The target is a protein containing a MarR-type helix-turn-helix domain, a fold common among bacterial transcription regulators.

Target sequence: MPTDDDLRFDDGEATPQRLRGQLSRLLGLTAAQTHRVAGDALGAVGAHKDHFISLAALDEFGPLSQAKLSSHTRIYTSDLVAVLARLEQDGYVSRAPDPADKRRNVVTITDRGRTRLTELDGILAVVNERILAPLEQAERAQLFDLLRRIGGSAARA

The site is helical. Target Val37, Ala41, Ala44, Val45, Val126 and Val127 form a nonpolar patch, bordered by Glu129 and Arg130, while a more polar stretch runs from Asp111 to Asp121.

Starting binder: MDARLRKIIVSVLEGLSKKLLSTVIRKLEYYIGKFEEFLKTNPGGAEPLQNHKDLVEAAKKIKS

In silico complex, binder last:
């Protein structure tokens, strides 16, 4: 029997034939479903994808200005204001003025922030297995390769 | 574990084959190990640890 998720995503006979070959449409529909599943799981622990993405960048690249964090995460600086305020309020990051430019802050992940990042990693590992369940391991590797190649080509266009 | 988290994750887990449930259990056990290391030097890992243990138990019940 179809699940609620199956009924939401339909790029089969109900979709006009002219549209079935439109890659940007297929990718958009697919991304919407994966964002919904991941977002619901993160929301259950009071998190948002931008919290996870920001913590991941700070853990990997060390202390960053807000501008550098925006560059690493592809989150607009305006959206990062609220994200960082929330992360700081919860004790996951700390901010201090940049010694070289006191008008901007350097953001650093805390030990509590690393624990939070690890928590979100575990939740998303479950979600990713569910999303990728229809694919064999070789197909998963191929999917990522194909998406990276298409995305890279499109970015240079 | 929060009832909202349990509801959402159980729904996700129920969509997985027994093979994939075994994979998920293995991945969650990896994170449990990380949380146990955090607790040795950082008391902030207790709640995430319990949440991940609860997820492993849920996955095992669904698999069985």
């Amino acid at each position: 029997m179809p699940t609620d998720d199956d009924l939401r995503f339909d790029d089969g006979e109900a979709t006009p034939q002219r549209l079935r070959g439109q890659l940007s449409r297929l990718l958009g529909l697919t991304a919407a479903q994966t964002h919904r599943v991941a977002g619901d799981a993160l929301g259950a622990v009071g998190a948002h994808k931008d919290h996870f993405i920001s913590l991941a960048a700070l853990d990997e690249f060390g202390p960053l200005s807000q501008a550098k964090l925006s560059s690493h995460t592809r989150i607009y600086t305006s959206d990062l204001v609220a994200v960082l305020a929330r992360l700081e309020q919860d004790g996951y990051v700390s901010r201090a003025p940049d010694p070289a430019d006191k008008r901007r802050n350097v953001v650093t992940i805390t030990d509590r922030g690393r624990t939070r990042l690890t928590e979100l990693d575990g939740i998303l590992a479950v979600v990713n297995e569910r999303i990728l369940a229809p694919l064999e391991q070789a197909e998963r590797a191929q999917l990522f390769d194909l998406l990276r190649r298409i995305g890279g080509s499109a970015a240079r266009a | 574990m929060d009832a909202r988290l349990r509801k959402i994750i159980v729904s996700v887990l129920e969509g997985l084959s027994k093979k994939l449930l075994s994979t998920v259990i293995r991945k969650l056990e990896y994170y449990i190990g990380k949380f146990e290391e955090f607790l040795k030097t950082n008391p902030g890992g207790a709640e995430p640890l319990q949440n991940h243990k609860d997820l492993v138990e849920a996955a095992k019940k669904i698999k069985s």

This 64-residue minibinder lays its first helix over the nonpolar patch and its second along the target from Arg114 to Ala133, with the following loop and third helix meeting the polar stretch. The structures and binding effects described here are all computed predictions, not measurements. Each candidate mutates the best binder so far, called the reference, and is compared with it.

The first candidate carries Asn42→Asp, in a loop where the asparagine rests against target Asp111. The modelled interaction gets much stronger, and Asp42 enters the reference. The aspartate touches target Arg112 and hydrogen-bonds to Thr115, while binder Tyr31 gains a hydrogen bond to target Asp121. A carboxylate probably suits this spot because it finds both a hydroxyl donor and a positive charge nearby.

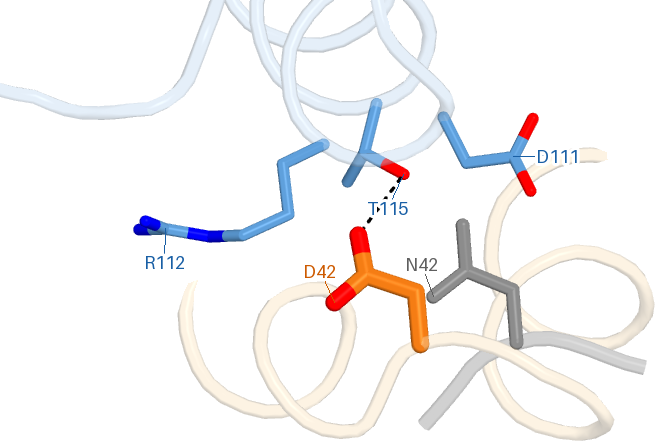
Asn42→Asp beside target Asp111, Arg112 and Thr115, with the old side chain gray, the new one orange and target residues blue. Only one of the repeated predictions is pictured each time, with dashes for its possible hydrogen bonds; the text follows the consensus of the predictions, so the two can differ.

Leu20→Phe and Phe38→Glu come together on the second helix, where the leucine touches target Ala133 and the phenylalanine covers target Arg114, Thr115 and Thr118. The pair is predicted to be very harmful and is dropped. No reliable bound arrangement emerges, so contacts cannot explain the result, and neither mutation can be singled out.

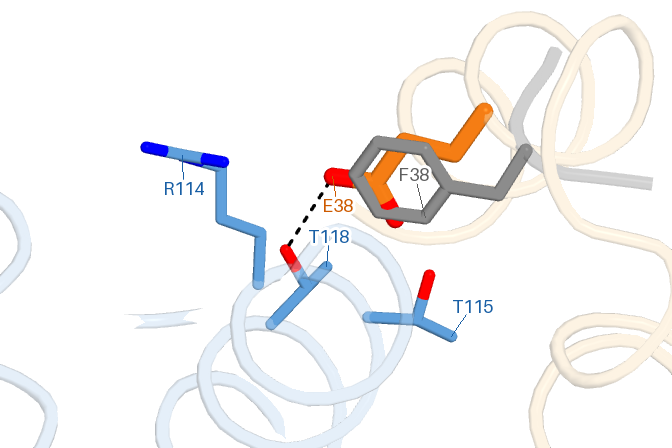
Phe38→Glu with target Arg114, Thr115 and Thr118.

Another pair, Ile8→Val and Leu28→Glu, alters an isoleucine lying on target Asp40 and Ala41 and a leucine lying on target Val126. Predicted binding diminishes sharply, and the reference stands. Val8 keeps only target Ala41, and Glu28 just grazes target Gly122 and Val126. Reduced packing and a charge beside nonpolar surface are both plausible costs, though their shares are unknown.

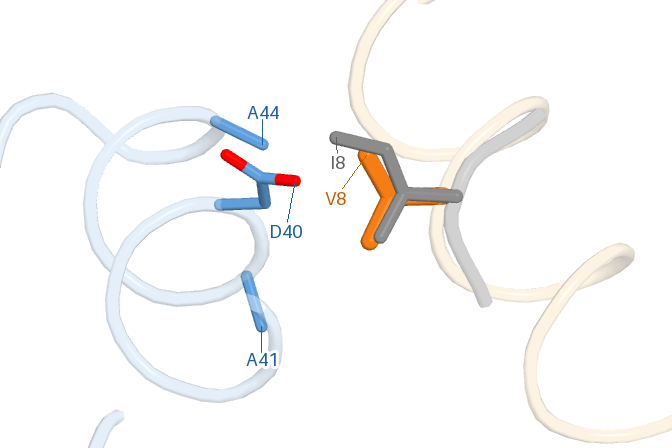
Ile8→Val with target Asp40, Ala41 and Ala44.

Arg4→Lys exchanges one positive side chain for another where the arginine leans on target Ala44. The mutation is predicted to be harmless but brings no gain, so Arg4 stays. Lysine makes no lasting contact with the target, which suggests that this edge position contributes little.

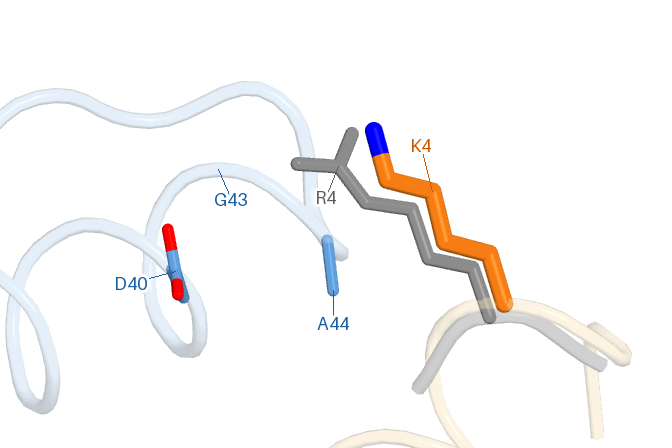
Arg4→Lys near target Asp40, Gly43 and Ala44.

Val12→Tyr and Val24→Lys replace two valines that meet target Val126, the first also touching Arg130 and the second Glu129. The modelled interaction gets far weaker, and both valines are retained. The candidate cannot be placed on the target with confidence. A bulky ring or a new charge could disrupt the nonpolar contact, but the pairing leaves the cause open.

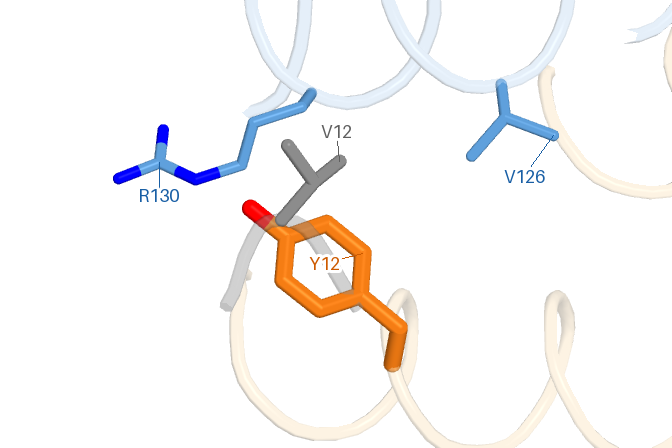
Val12→Tyr, with the variant laid onto the reference's pose, beside target Val126 and Arg130.

Leu13→Ala shortens a first-helix side chain that only brushes target Val126 in the reference. This is predicted to diminish binding greatly, so Leu13 stays. Alanine has no stable target contact, and its neighbors rearrange: binder Leu5, Val12 and Leu16 lose target Val45, Val126 and Arg130 respectively, while binder Leu5 and Ile9 find target Ile123 and Val126. The leucine may matter mainly by holding its helix in position.

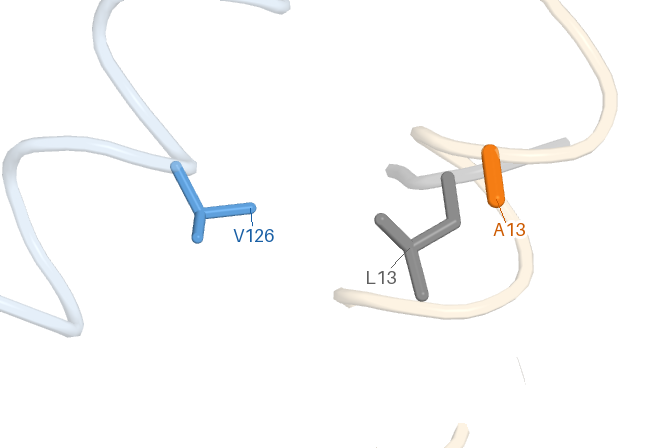
Leu13→Ala beside target Val126.

Asp42→Tyr puts an aromatic ring in place of the aspartate that touches target Arg112 and hydrogen-bonds to Thr115. The modelled interaction weakens, and the reference keeps Asp42. Tyrosine lies against target Asp111 and Arg112 without bonding to Thr115, and the bond from binder Tyr31 to target Asp121 also disappears. As with asparagine, simple contact seems a poor substitute for the aspartate's charge and hydrogen bond.

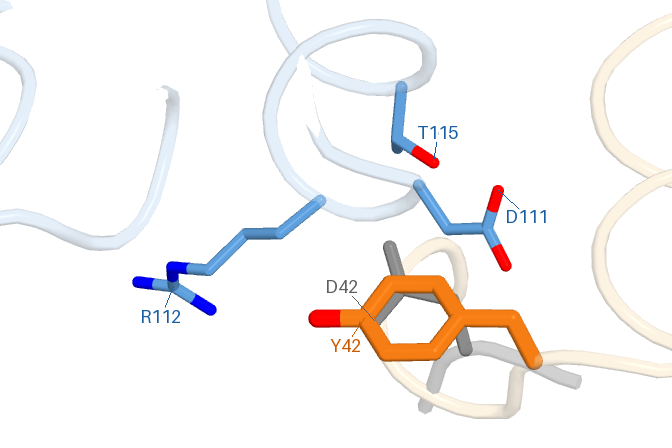
Asp42→Tyr with target Asp111, Arg112 and Thr115.

Val12→Leu adds one carbon to the side chain facing target Val126 and Arg130. It is predicted to boost binding substantially, and this candidate becomes the reference. Leucine keeps both partners and extends to target Val37 and Val127, while binder Ile9 and Leu13 settle onto target Val126. The longer side chain likely fills nonpolar space between two target helices that valine leaves open.

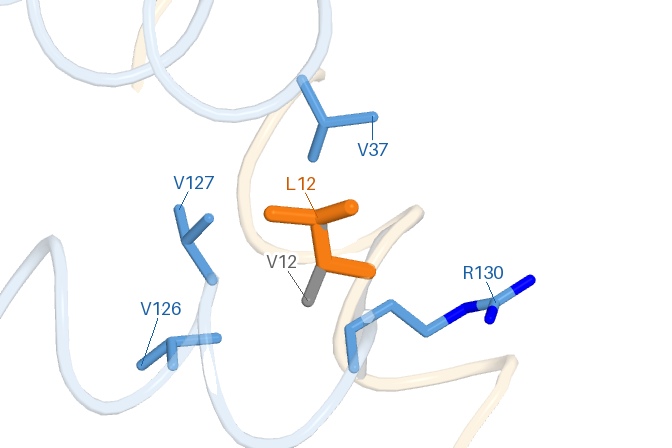
Val12→Leu among target Val37, Val126, Val127 and Arg130.

At the same position, Leu12→Lys introduces a charge where leucine contacts target Val37, Val126, Val127 and Arg130. The mutation is predicted to be harmful and is not kept. Lysine still reaches target Val37 and Arg130 but gives up Val126 and Val127. Its carbon chain can supply some packing, yet its positive tip is probably ill suited to a cluster of valines beside an arginine.

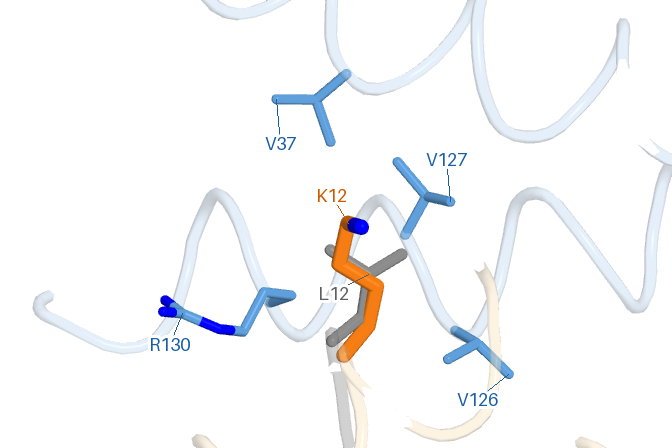
Leu12→Lys among target Val37, Val126, Val127 and Arg130.

Phe35→Met swaps a ring resting on target Thr115, Thr118 and Glu119 for a flexible nonpolar chain. Predicted binding is essentially unchanged, as is the reference. Methionine retains target Thr118 and Glu119. Binder Asp42 trades its hydrogen bond to target Thr115 for one to the Arg112 backbone, and binder His52 bonds to the backbone of target Glu119. The ring appears dispensable, perhaps because nearby contacts can adjust.

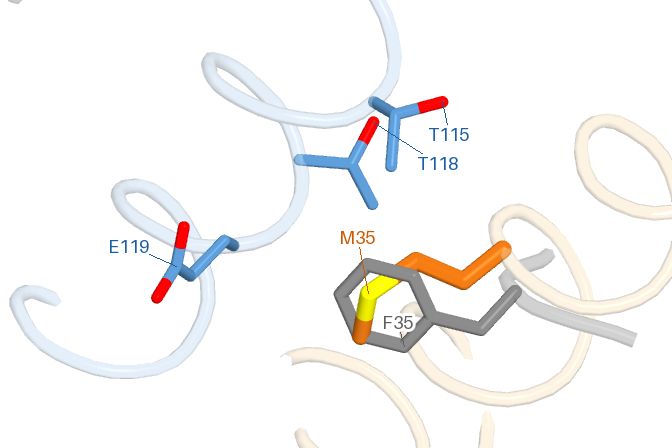
Phe35→Met with target Thr115, Thr118 and Glu119.

In the binder's third helix, Gly45→Ala adds a methyl group to a residue that hardly reaches target Thr115. The modelled interaction gets stronger, and Ala45 is carried forward. Its own contact remains marginal, but binder Asp42 now forms a salt bridge with target Arg112. Alanine favors a helix more than glycine does, so it may act indirectly by steadying the adjacent loop.

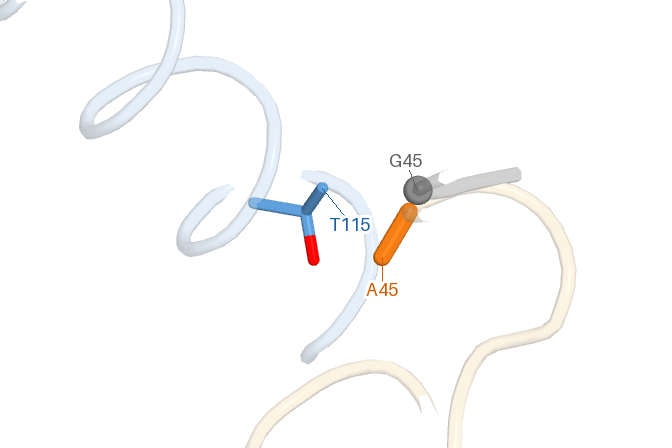
Gly45→Ala near target Thr115.

The next candidate combines Lys27→Leu with Phe38→Glu. The lysine touches target Ala125 and forms a salt bridge with Glu129, and the phenylalanine spans target Arg114, Thr115 and Thr118. Together the mutations are predicted to diminish binding severely, and neither is adopted. Leu27 keeps only target Ala125, Glu38 meets only target Thr118, with a hydrogen bond, and binder Leu12 and Leu13 slip off target Val126. Both candidates containing Glu38 fare badly, which casts suspicion on it, but it is never tested alone.

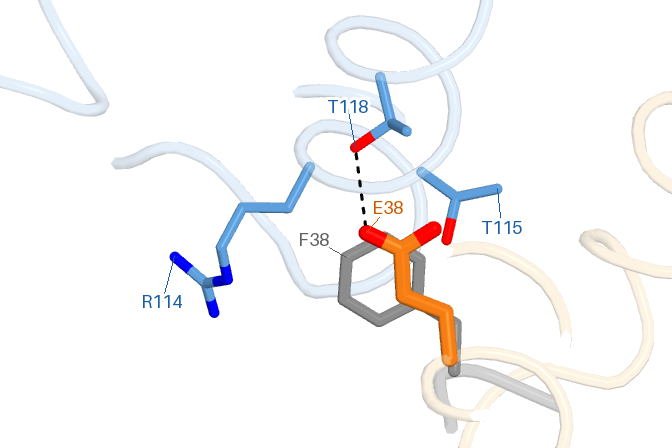
Phe38→Glu beside target Arg114, Thr115 and Thr118.

Leu12→Trp places the largest side chain where leucine sits among target Val37, Val126, Val127 and Arg130. A much weaker modelled interaction follows, so Leu12 remains. Tryptophan loses target Val126, as does binder Leu13. Further along the helix, binder Ile8 leaves target Ala41 and binder Arg4 loses its hydrogen bond to the backbone of target Gly43. The ring is probably too large to let the helix seat properly.

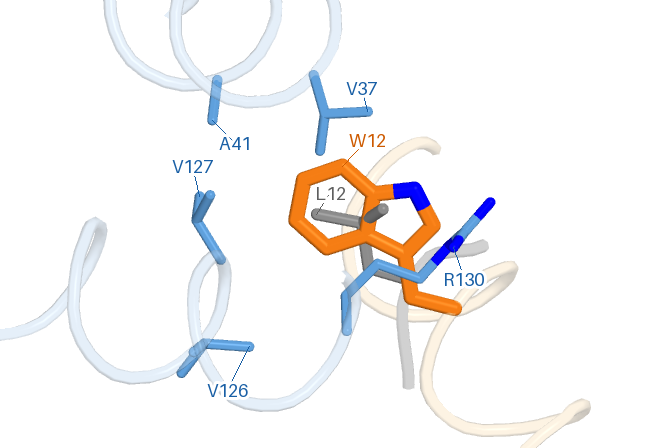
Leu12→Trp with target Val37, Ala41, Val126, Val127 and Arg130.

Leu20→Gln and Phe35→Leu change a leucine touching target Ala133 and a phenylalanine touching target Thr115, Thr118 and Glu119. The combination is predicted to be helpful, and both join the reference. Gln20 contacts target Glu129 and Ala133 and hydrogen-bonds to the latter's backbone, while Leu35 keeps only target Thr118. Binder Val24 regains target Val126 and binder His52 bonds to the backbone of target Glu119, although binder Lys27 loses its salt bridge. The new hydrogen bonds may outweigh the losses, but the credit belongs to the pair.

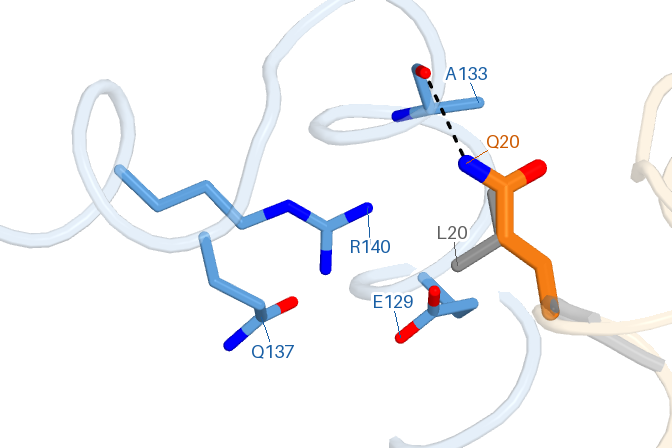
Leu20→Gln with target Glu129, Ala133, Gln137 and Arg140.

Leu16→Lys and Leu35→Ser make two leucines polar, one in a loop against target Glu129 and Arg130, the other on target Thr118. Predicted binding drops steeply, leaving the reference as it is. There is no dependable model of the complex from which to read contacts. Loss of nonpolar packing at either position is a possible cause.

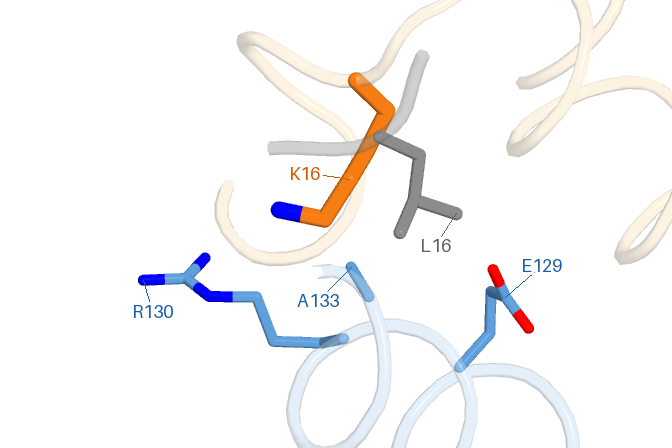
Leu16→Lys near target Glu129, Arg130 and Ala133.

Phe38→Leu puts a smaller nonpolar group in place of the ring over target Arg114, Thr115 and Thr118. The modelled interaction holds about level, and Phe38 is retained. Leucine still covers target Arg114 and Thr115, suggesting that nonpolar contact there is enough without an aromatic ring.

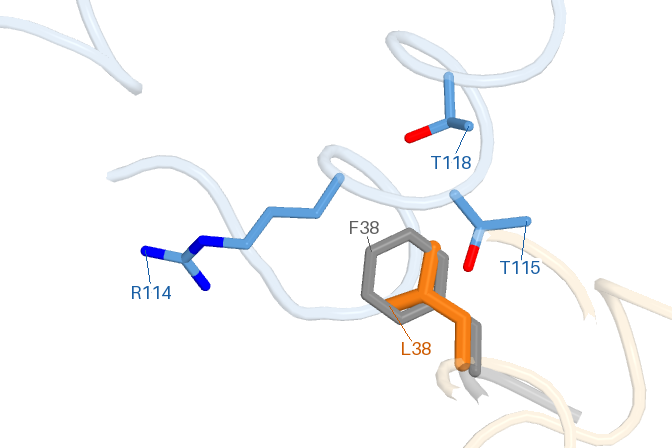
Phe38→Leu with target Arg114, Thr115 and Thr118.

The best design overall carries Val12→Leu, Leu20→Gln, Phe35→Leu, Asn42→Asp and Gly45→Ala. Its interface is modelled with confidence, and its predicted binding is far stronger than that of the start.

Final binder: MDARLRKIIVSLLEGLSKKQLSTVIRKLEYYIGKLEEFLKTDPGAAEPLQNHKDLVEAAKKIKS

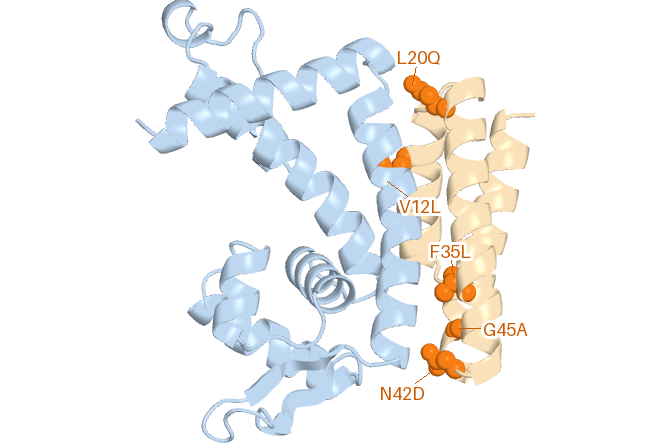
The whole final complex, with the target pale blue, the binder pale orange and the side chains that differ from the start as orange spheres.

The predictions favor a binder that covers the patch around target Val126 with medium-sized aliphatic side chains. Binder position 12 is the clearest case: leucine does better than the shorter valine, the charged lysine or the bulky tryptophan. Binder Leu13 should keep its length despite its modest direct contact. Binder Ile8, Leu16, Val24 and Leu28 are also worth preserving, although the evidence for them comes only from paired mutations.

At the polar end, the models prefer aspartate at binder position 42, facing target Arg112 and Thr115, and alanine over glycine at binder position 45. Binder positions 35 and 38 accept nonpolar side chains without rings, such as methionine and leucine respectively, and binder Gln20 is favored in combination with Leu35. The binder's Arg4 contact and Lys27 salt bridge look less essential. The changes to avoid are crowding or charging the nonpolar patch, trimming the leucines that cover it and, less certainly, making binder positions 35 and 38 polar.